Q: What surface of the target does the binder cover?

A: The target is a STAS domain-containing protein from Alphaproteobacteria, and the binder, an antibody Fv, covers several strands, their neighbouring loops and a spot on a helix. Structures and effects on binding alike are computed here, not measured.

Q: The target sequence is MTVRLVDGVTIVLEGQCEIDDADPLLRHLLAAPHATVDWRLCQGAHTAIIQILLASKAVVHGLPDSIFLQRNVAPLVKKAQD

The starting Fv is VH: EVQLVESGGGLVQPGGSLRLSCAASGFTLSSYIMHWVRQAPGKGLEWVGWINERSGKTDYADSVKGRFTISADTSKNTAYLQMNSLRAEDTAVYYCARSSFDSDYWGQGTLVTVSS VL: DIQMTQSPSSLSASVGDRVTITCRASQDIDFGLAWYQQKPGKAPKLLIYSGDNLQSGVPSRFSGSGSGTDFTLTISSLQPEDFATYYCQQDYNLRLTFGQGTKVEIK

Predicted complex (target, then binder):
Amino acid sequence: MTVRLVDGVTIVLEGQCEIDDADPLLRHLLAAPHATVDWRLCQGAHTAIIQILLASKAVVHGLPDSIFLQRNVAPLVKKAQD
Amino acid sequence: EVQLVESGGGLVQPGGSLRLSCAASGFTLSSYIMHWVRQAPGKGLEWVGWINERSGKTDYADSVKGRFTISADTSKNTAYLQMNSLRAEDTAVYYCARSSFDSDYWGQGTLVTVSS
Amino acid sequence: DIQMTQSPSSLSASVGDRVTITCRASQDIDFGLAWYQQKPGKAPKLLIYSGDNLQSGVPSRFSGSGSGTDFTLTISSLQPEDFATYYCQQDYNLRLTFGQGTKVEIK
């Protein structure tokens, strides 16, 4: 699975997160509103995934496994948390 | 209860090989990244490598890359560290750990001594 | 790889003392920093995760602070069971790296 809720407190993004992963991600954030998103295994994310992270002001942990996410997405996600 | 038990340590000659086991109980090994961490006598902690059983991916510290291989057997819920071309500087207590950023479970460690 | 520089390497303190240990990362690691306690013959034990979060079951006299490159572990009132070696560890990426350790000894 590319999006998992682990121990009820951590949402793990792994591999290529596609558009079908948007609903699971949103449901996990609603079920665990204080969950941290661990994206150190995330190699790619559909725009819908990125929009959910930005809109929810999700707290992310670590460096994603994608230069695109590191360069173009991580700064925006950090800024949205402000 | 989550438990990790390392085994397979012992005395080995330089250039030799040894396989360590990390038996997991209380959780499914494939649901987590498993790390190996070592500690030479009187020294600090050194990360050795990790395995993601779901994807089959591994990564290794430069000091062991090409000599050590991490694998896992889902049917036995056990991870392995295959150590080849052993050197004196590989002498350490070897821990396996189930790690996420906000929780940790470690085994008790197994001692590997590389000596003539 | 991300290098972690921990200071001091050792210190002597009395029960009741306030103890601080610092850790510097070679690059910005955001909040990707954990603190571990290790006693002789035992595996490390997680105290603080993500820079300043106290792990469940860890006494409130332990606290973490910092982000980016500079991090601090504080023990507000040292207890007899706190004599141990402490390590910082970055988990910003999966190639984990540890500080050199700080041995806290009884004066």

How are residues named?

A: H: and L: mark the binder's heavy and light chains, each numbered sequentially. Unprefixed residues are the target's. Each round is made from, and compared with, the reference, the best design so far.

Q: What does H:p.Ser31Asp + L:p.Asp30Ser do in round 1?

A: The backbone of H:Ser31, in CDR-H1, hydrogen-bonds to Arg4, and L:Asp30, in CDR-L1, rests against Lys78. Computed binding drops sharply. No reliable pose emerges, so the cause is unclear, though removing an acid beside a lysine may contribute.

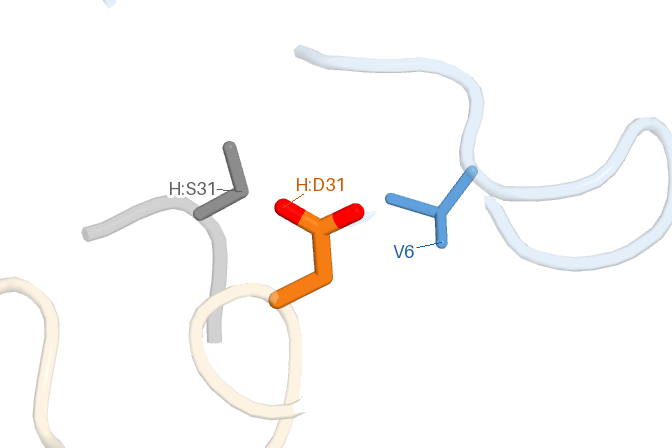
H:p.Ser31Asp near Val6, with the old side chain gray, the new one orange and target residues blue. Each close-up shows one of several predicted models, with close polar atoms joined by dashes; the text goes by what most predictions agree on, which may be fewer bonds.

Q: Round 2 is H:p.Ser31Phe + L:p.Asp91Glu?

A: Besides H:Ser31, this alters L:Asp91 in CDR-L3, which hydrogen-bonds to His61 and, through its backbone, to Arg40 and His61. The predicted loss is large. The model cannot place the binder with confidence, and neither change can be singled out.

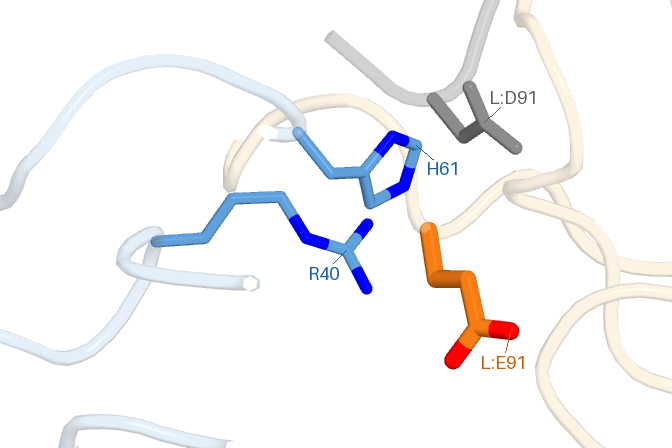
L:p.Asp91Glu with Arg40 and His61.

Q: And H:p.Lys57Arg + H:p.Asp102Arg?

A: H:Lys57, in CDR-H2, forms a salt bridge with Asp65, and H:Asp102, in CDR-H3, hydrogen-bonds to Thr10. Computed binding goes up, making this the reference. H:Arg57 keeps the bridge and H:Arg102 lies against Val9. Added positive charge may suit this acid-bearing surface, but the credit is shared.

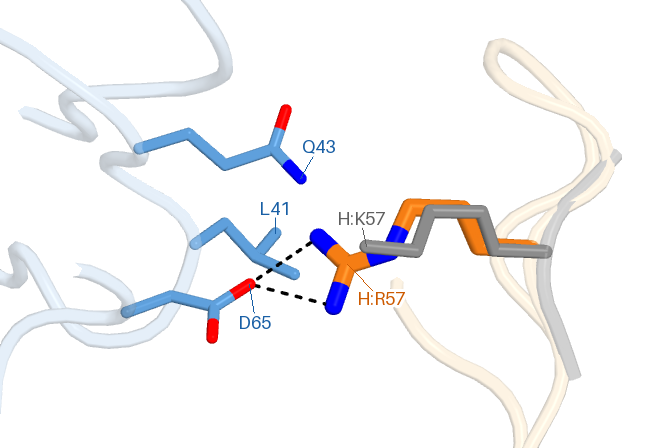
H:p.Lys57Arg with Leu41, Gln43 and Asp65.

Q: What about H:p.Arg54Tyr + H:p.Phe101Tyr?

A: H:Arg54 pairs with Glu14 while pressing against the like-charged Arg4; H:Phe101 covers Thr10, Thr36, Asp38 and His61. The modelled interaction gets much weaker. H:Tyr54 reaches Met1 and Glu14, and H:Ser55 hydrogen-bonds to Glu14, but H:Tyr101 retains only Thr36 and His61. Its hydroxyl may unseat the ring.

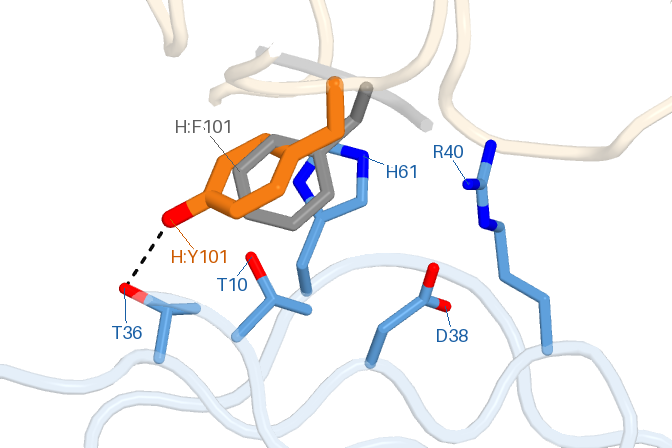
H:p.Phe101Tyr among Thr10, Thr36, Asp38, Arg40 and His61.

Q: Round 5 brings H:p.Arg102His + L:p.Tyr92Lys.

A: H:Arg102 touches Val9; L:Tyr92 lies on Gly62 and Leu63, with a backbone-to-backbone hydrogen bond to Leu63. A large predicted loss follows. Without a trustworthy pose, losing the ring's flat packing is only a possible explanation.

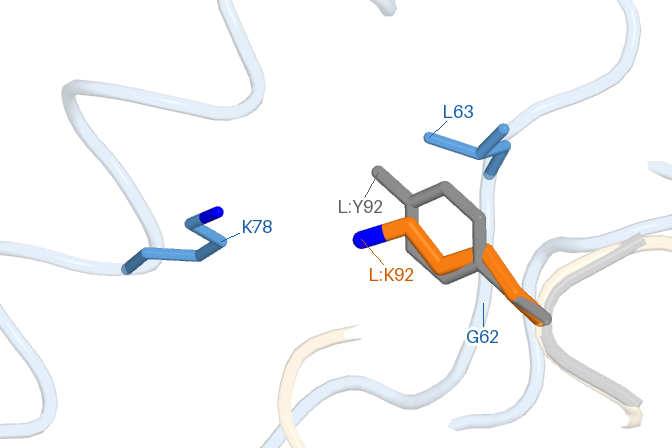
L:p.Tyr92Lys with Gly62, Leu63 and Lys78.

Q: How does L:p.Gly32Leu + L:p.Ser50Arg fare?

A: Both small residues only graze His61. Computed binding goes far down. L:Leu32 meets His61 and L:Arg50 hydrogen-bonds to Thr36, but H:Phe101 loses Thr36 and Asp38, and the H:Arg54 bridge to Glu14 breaks. The added bulk probably crowds the heavy chain's foothold.

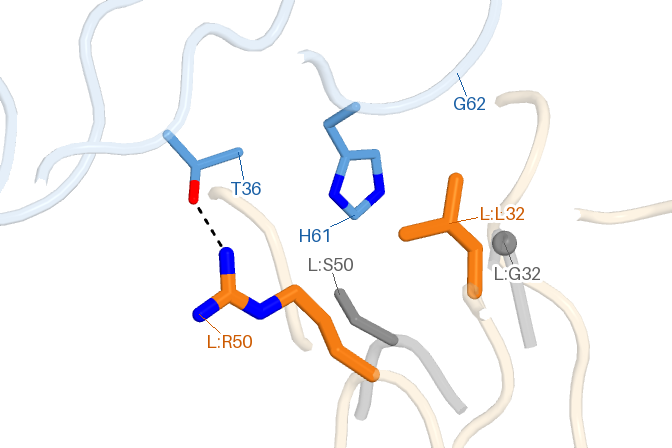
L:p.Ser50Arg and L:p.Gly32Leu with Thr36, His61 and Gly62.

Q: And H:p.Arg54Gly + H:p.Phe101Gly?

A: These remove the side chains on Arg4 and Glu14 and on the patch from Thr10 to His61. The modelled interaction weakens greatly. H:Gly54 makes no lasting contact, H:Gly101 offers just a backbone hydrogen bond to Asp38, and L:Tyr92 loses its bond to Leu63. Lost packing and floppier loops are plausible causes.

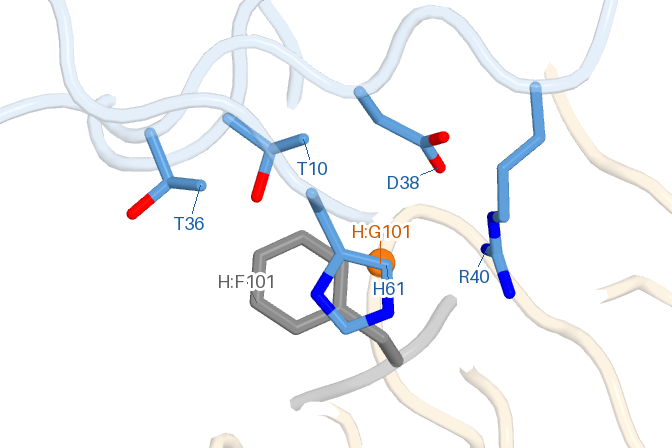
H:p.Phe101Gly among Thr10, Thr36, Asp38, Arg40 and His61.

Q: What happens with H:p.Arg98Tyr + L:p.Asp91Tyr?

A: H:Arg98 brushes Asp7, and L:Asp91 bonds to Arg40 and His61. The result is a large predicted loss. H:Tyr98 has no stable contact; L:Tyr91 keeps the backbone bonds but trades the other His61 hydrogen bond for packing. The binder shifts and H:Tyr32 leaves Val6 and Asp7, suggesting the rings fit poorly.

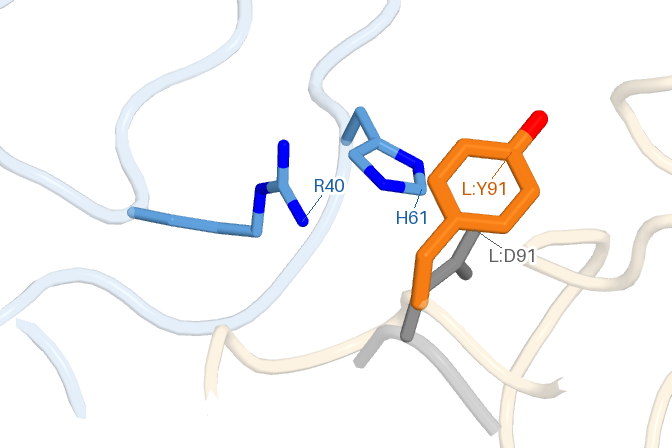
L:p.Asp91Tyr with Arg40 and His61.

Q: Round 9 is H:p.Arg54Ser + H:p.Phe101Pro.

A: Again the Glu14 salt bridge and the ring over Thr10, Thr36, Asp38 and His61 are replaced. Computed binding is about level, and the reference stays. H:Ser54 hydrogen-bonds to Glu14, H:Pro101 sits on Thr10 and His61, and H:Asn52 gains Leu41. Compact substitutes apparently preserve enough, perhaps helped by less repulsion from Arg4.

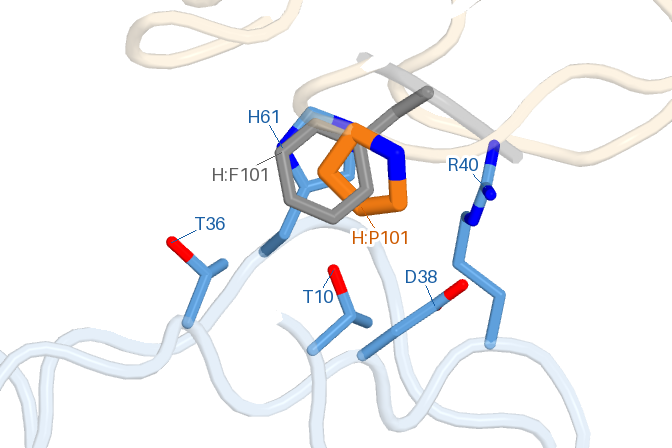
H:p.Phe101Pro among Thr10, Thr36, Asp38, Arg40 and His61.

Q: What of H:p.Tyr32His + L:p.Tyr92Asp?

A: H:Tyr32 touches Val6 and hydrogen-bonds to Asp7; L:Tyr92 covers Gly62 and Leu63. The modelled interaction gets far weaker. H:His32 keeps those contacts, whereas L:Asp92 keeps only the backbone bond to Leu63, which points tentatively to the missing light-chain ring.

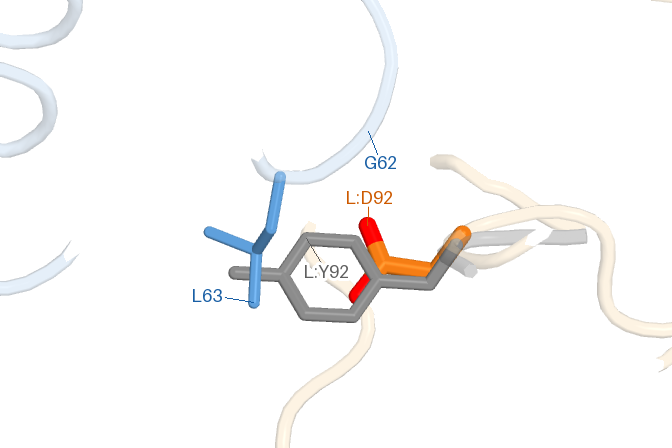
L:p.Tyr92Asp with Gly62 and Leu63.

Q: And H:p.Ser31Trp + L:p.Leu94Arg?

A: H:Ser31 has its backbone bond to Arg4, and L:Leu94 nestles against Arg40 and Leu41. Computed binding falls steeply. Yet those contacts persist, H:Trp31 adds packing with Met1 and Arg4, L:Arg94 bridges to Asp65, and H:Ser103 bonds to Asp7. The contacts do not explain this result.

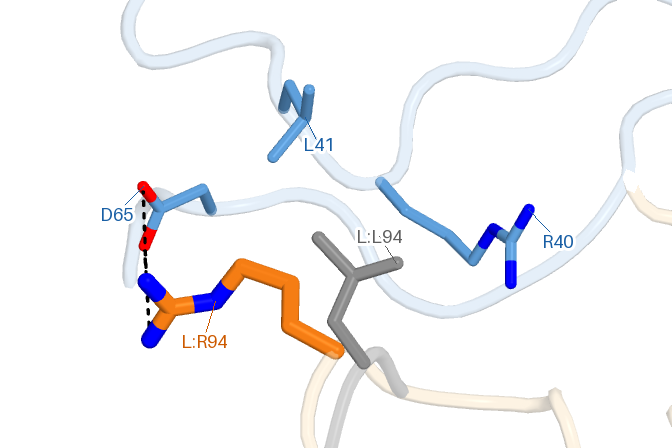
L:p.Leu94Arg with Arg40, Leu41 and Asp65.

Q: Round 12 tries L:p.Tyr92Trp + L:p.Leu94Glu.

A: These CDR-L3 residues cover Gly62 and Leu63, and Arg40 and Leu41, respectively. The predicted loss is large. No dependable pose results; an oversized ring or a charge beside Leu41 could be responsible.

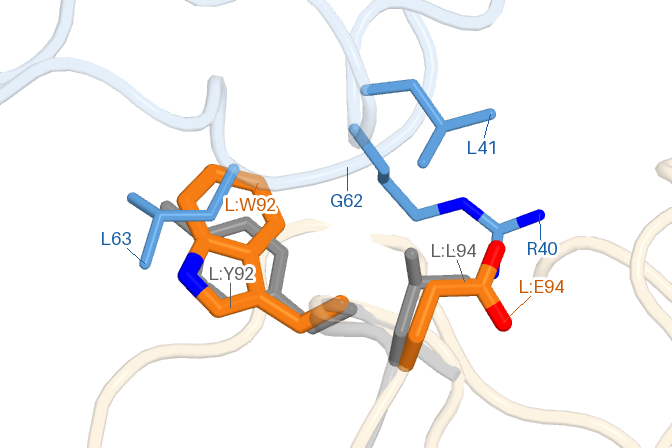
L:p.Tyr92Trp and L:p.Leu94Glu overlaid on the reference pose, with Arg40, Leu41, Gly62 and Leu63.

Q: What does H:p.Asn52Lys + H:p.Phe101Asn do?

A: H:Asn52 hydrogen-bonds to Glu14, and H:Phe101 fills the patch between Thr10 and His61. The modelled interaction becomes much weaker. H:Lys52, close to Arg4, takes the Glu14 bridge from H:Arg54. H:Ser55 and H:Arg57 gain hydrogen bonds, but H:Ser31 loses its own, and H:Asn101 merely skims the patch. Lost nonpolar packing likely matters.

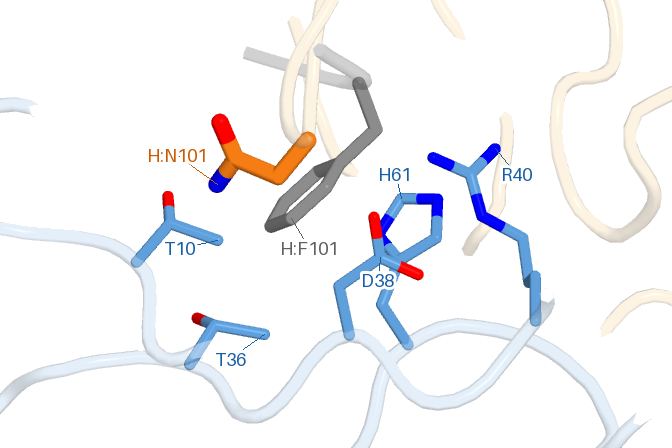
H:p.Phe101Asn among Thr10, Thr36, Asp38, Arg40 and His61.

Q: How about H:p.Ser100Thr + L:p.Asn93Thr?

A: H:Ser100 has no persistent contact, and L:Asn93 just brushes Arg40. This is a predicted gain and becomes the reference. H:Thr100 lightly touches Val6 and Arg40, while L:Thr93 settles against Leu63. The small branched side chains probably fill space without disturbing their neighbours, though their shares are unknown.

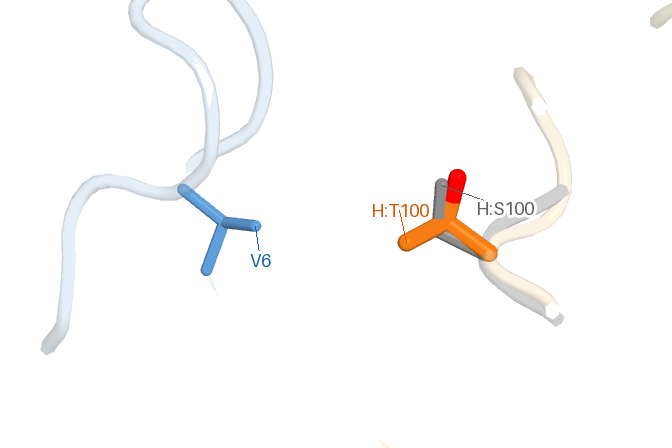
H:p.Ser100Thr near Val6.

Q: Round 15 is H:p.Ser31Asp + H:p.Asn52Arg.

A: The old residues hydrogen-bond to Arg4 and Glu14, respectively. Computed binding hardly moves, so the reference stands. H:Asp31 only grazes Val6. H:Arg52, near Arg4, touches Leu41 and takes over the Glu14 bridge from H:Arg54; H:Arg57 bonds to the Leu41 backbone, and H:Phe101 loses Asp38. Gains and losses seem to cancel. H:Asp31 is tolerated here, casting more suspicion on L:p.Asp30Ser in round 1.

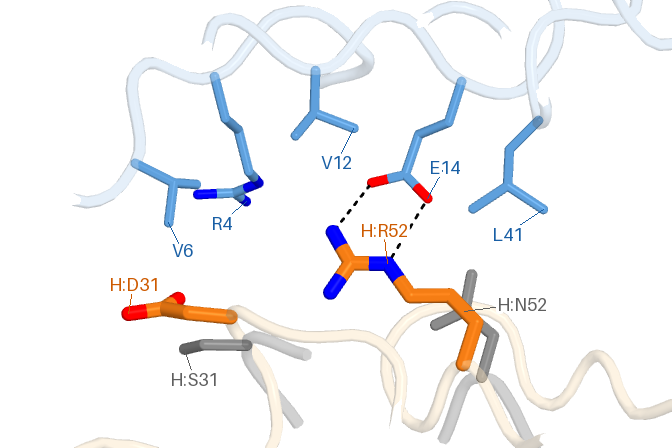
H:p.Asn52Arg and H:p.Ser31Asp with Arg4, Val6, Val12, Glu14 and Leu41.

Q: And H:p.Phe101Arg + L:p.Tyr92Asp?

A: One ring covers Thr10, Thr36, Asp38 and His61, the other Gly62 and Leu63. Computed binding goes down a long way. H:Arg101 hydrogen-bonds to Thr36 and touches His61 but misses Thr10 and Asp38. L:Asp92 keeps Gly62 and the backbone bond, while packing on Leu63 disappears, including that of L:Thr93. Charged groups seem poor substitutes for these rings.

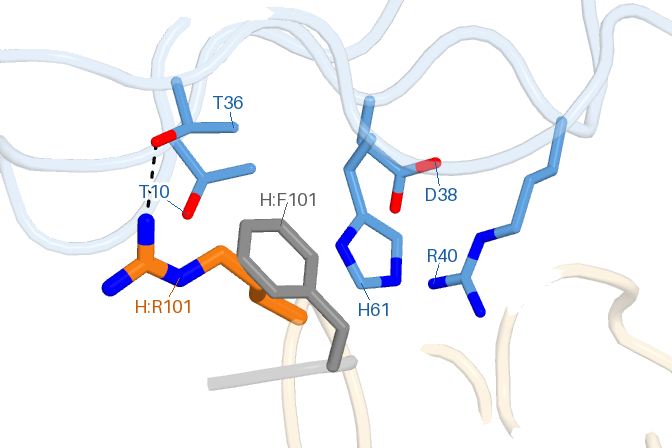
H:p.Phe101Arg among Thr10, Thr36, Asp38, Arg40 and His61.

Q: What about H:p.Thr100Tyr + H:p.Phe101Tyr?

A: H:Thr100 skims Val6 and Arg40, beside H:Phe101 on its usual patch. The modelled interaction gets weaker. H:Tyr100 lies on Val6 and Thr10, with a backbone bond to Arg40, and H:Tyr101 keeps Thr10, Thr36 and His61 but not Asp38. Adjacent tyrosines may crowd the loop, though the contacts give no clear answer.

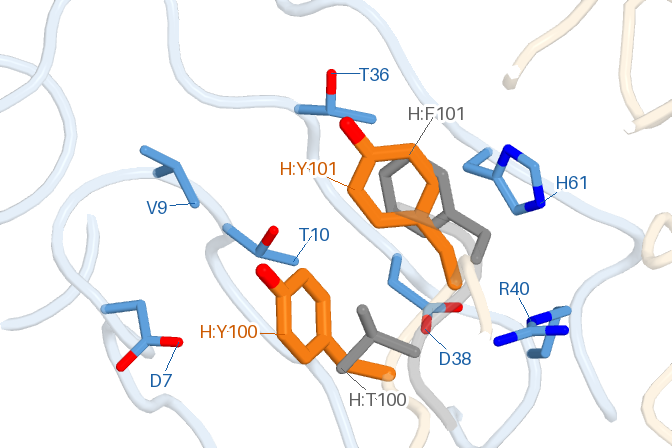
H:p.Phe101Tyr and H:p.Thr100Tyr with Asp7, Val9, Thr10, Thr36, Asp38, Arg40 and His61.

Q: Which design comes out best?

A: The round 14 reference, carrying H:p.Lys57Arg + H:p.Ser100Thr + H:p.Asp102Arg + L:p.Asn93Thr. Its computed binding exceeds that of the start, and its interface is confidently predicted.

Its sequence is VH: EVQLVESGGGLVQPGGSLRLSCAASGFTLSSYIMHWVRQAPGKGLEWVGWINERSGRTDYADSVKGRFTISADTSKNTAYLQMNSLRAEDTAVYYCARSTFRSDYWGQGTLVTVSS VL: DIQMTQSPSSLSASVGDRVTITCRASQDIDFGLAWYQQKPGKAPKLLIYSGDNLQSGVPSRFSGSGSGTDFTLTISSLQPEDFATYYCQQDYTLRLTFGQGTKVEIK

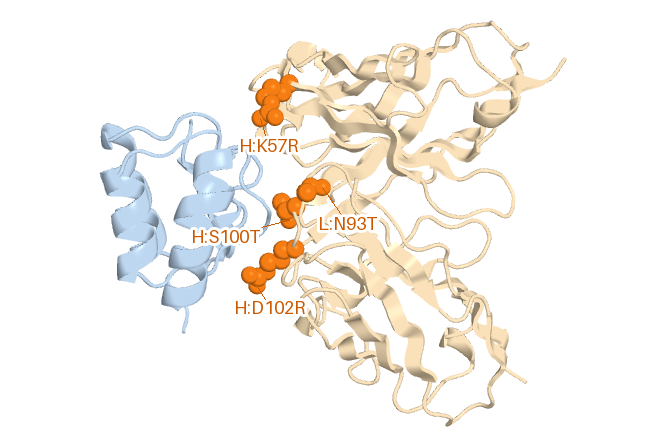
The final complex, target pale blue and binder pale orange, with side chains that differ from the start as orange spheres.

Q: So what does this target want from a binder?

A: Changes came in pairs, so single positions are inferences. The predictions favor nonpolar packing across Thr10 and His61, supplied by H:Phe101, with proline tolerated alongside H:Ser54. They favor L:Tyr92 and L:Thr93 on Leu63, L:Leu94 and H:Ile33 on Leu41, H:Tyr32 at Val6 and Asp7, and L:Asp91 bonding to Arg40 and His61.

Around these, they favor complementary partners: H:Arg57 for Asp65, L:Asp30 for Lys78, and hydrogen-bond donors or a positive charge at H:52 and H:54 for Glu14. H:Arg102 on Val9 and a compact H:Thr100 complete the set.

They disfavor bulk at L:32 and L:50, large rings at H:31, glycine or polar side chains at H:101, charges at L:92 or L:94, and longer residues at L:91. Extra contacts alone do not promise a predicted gain, especially when they displace existing ones.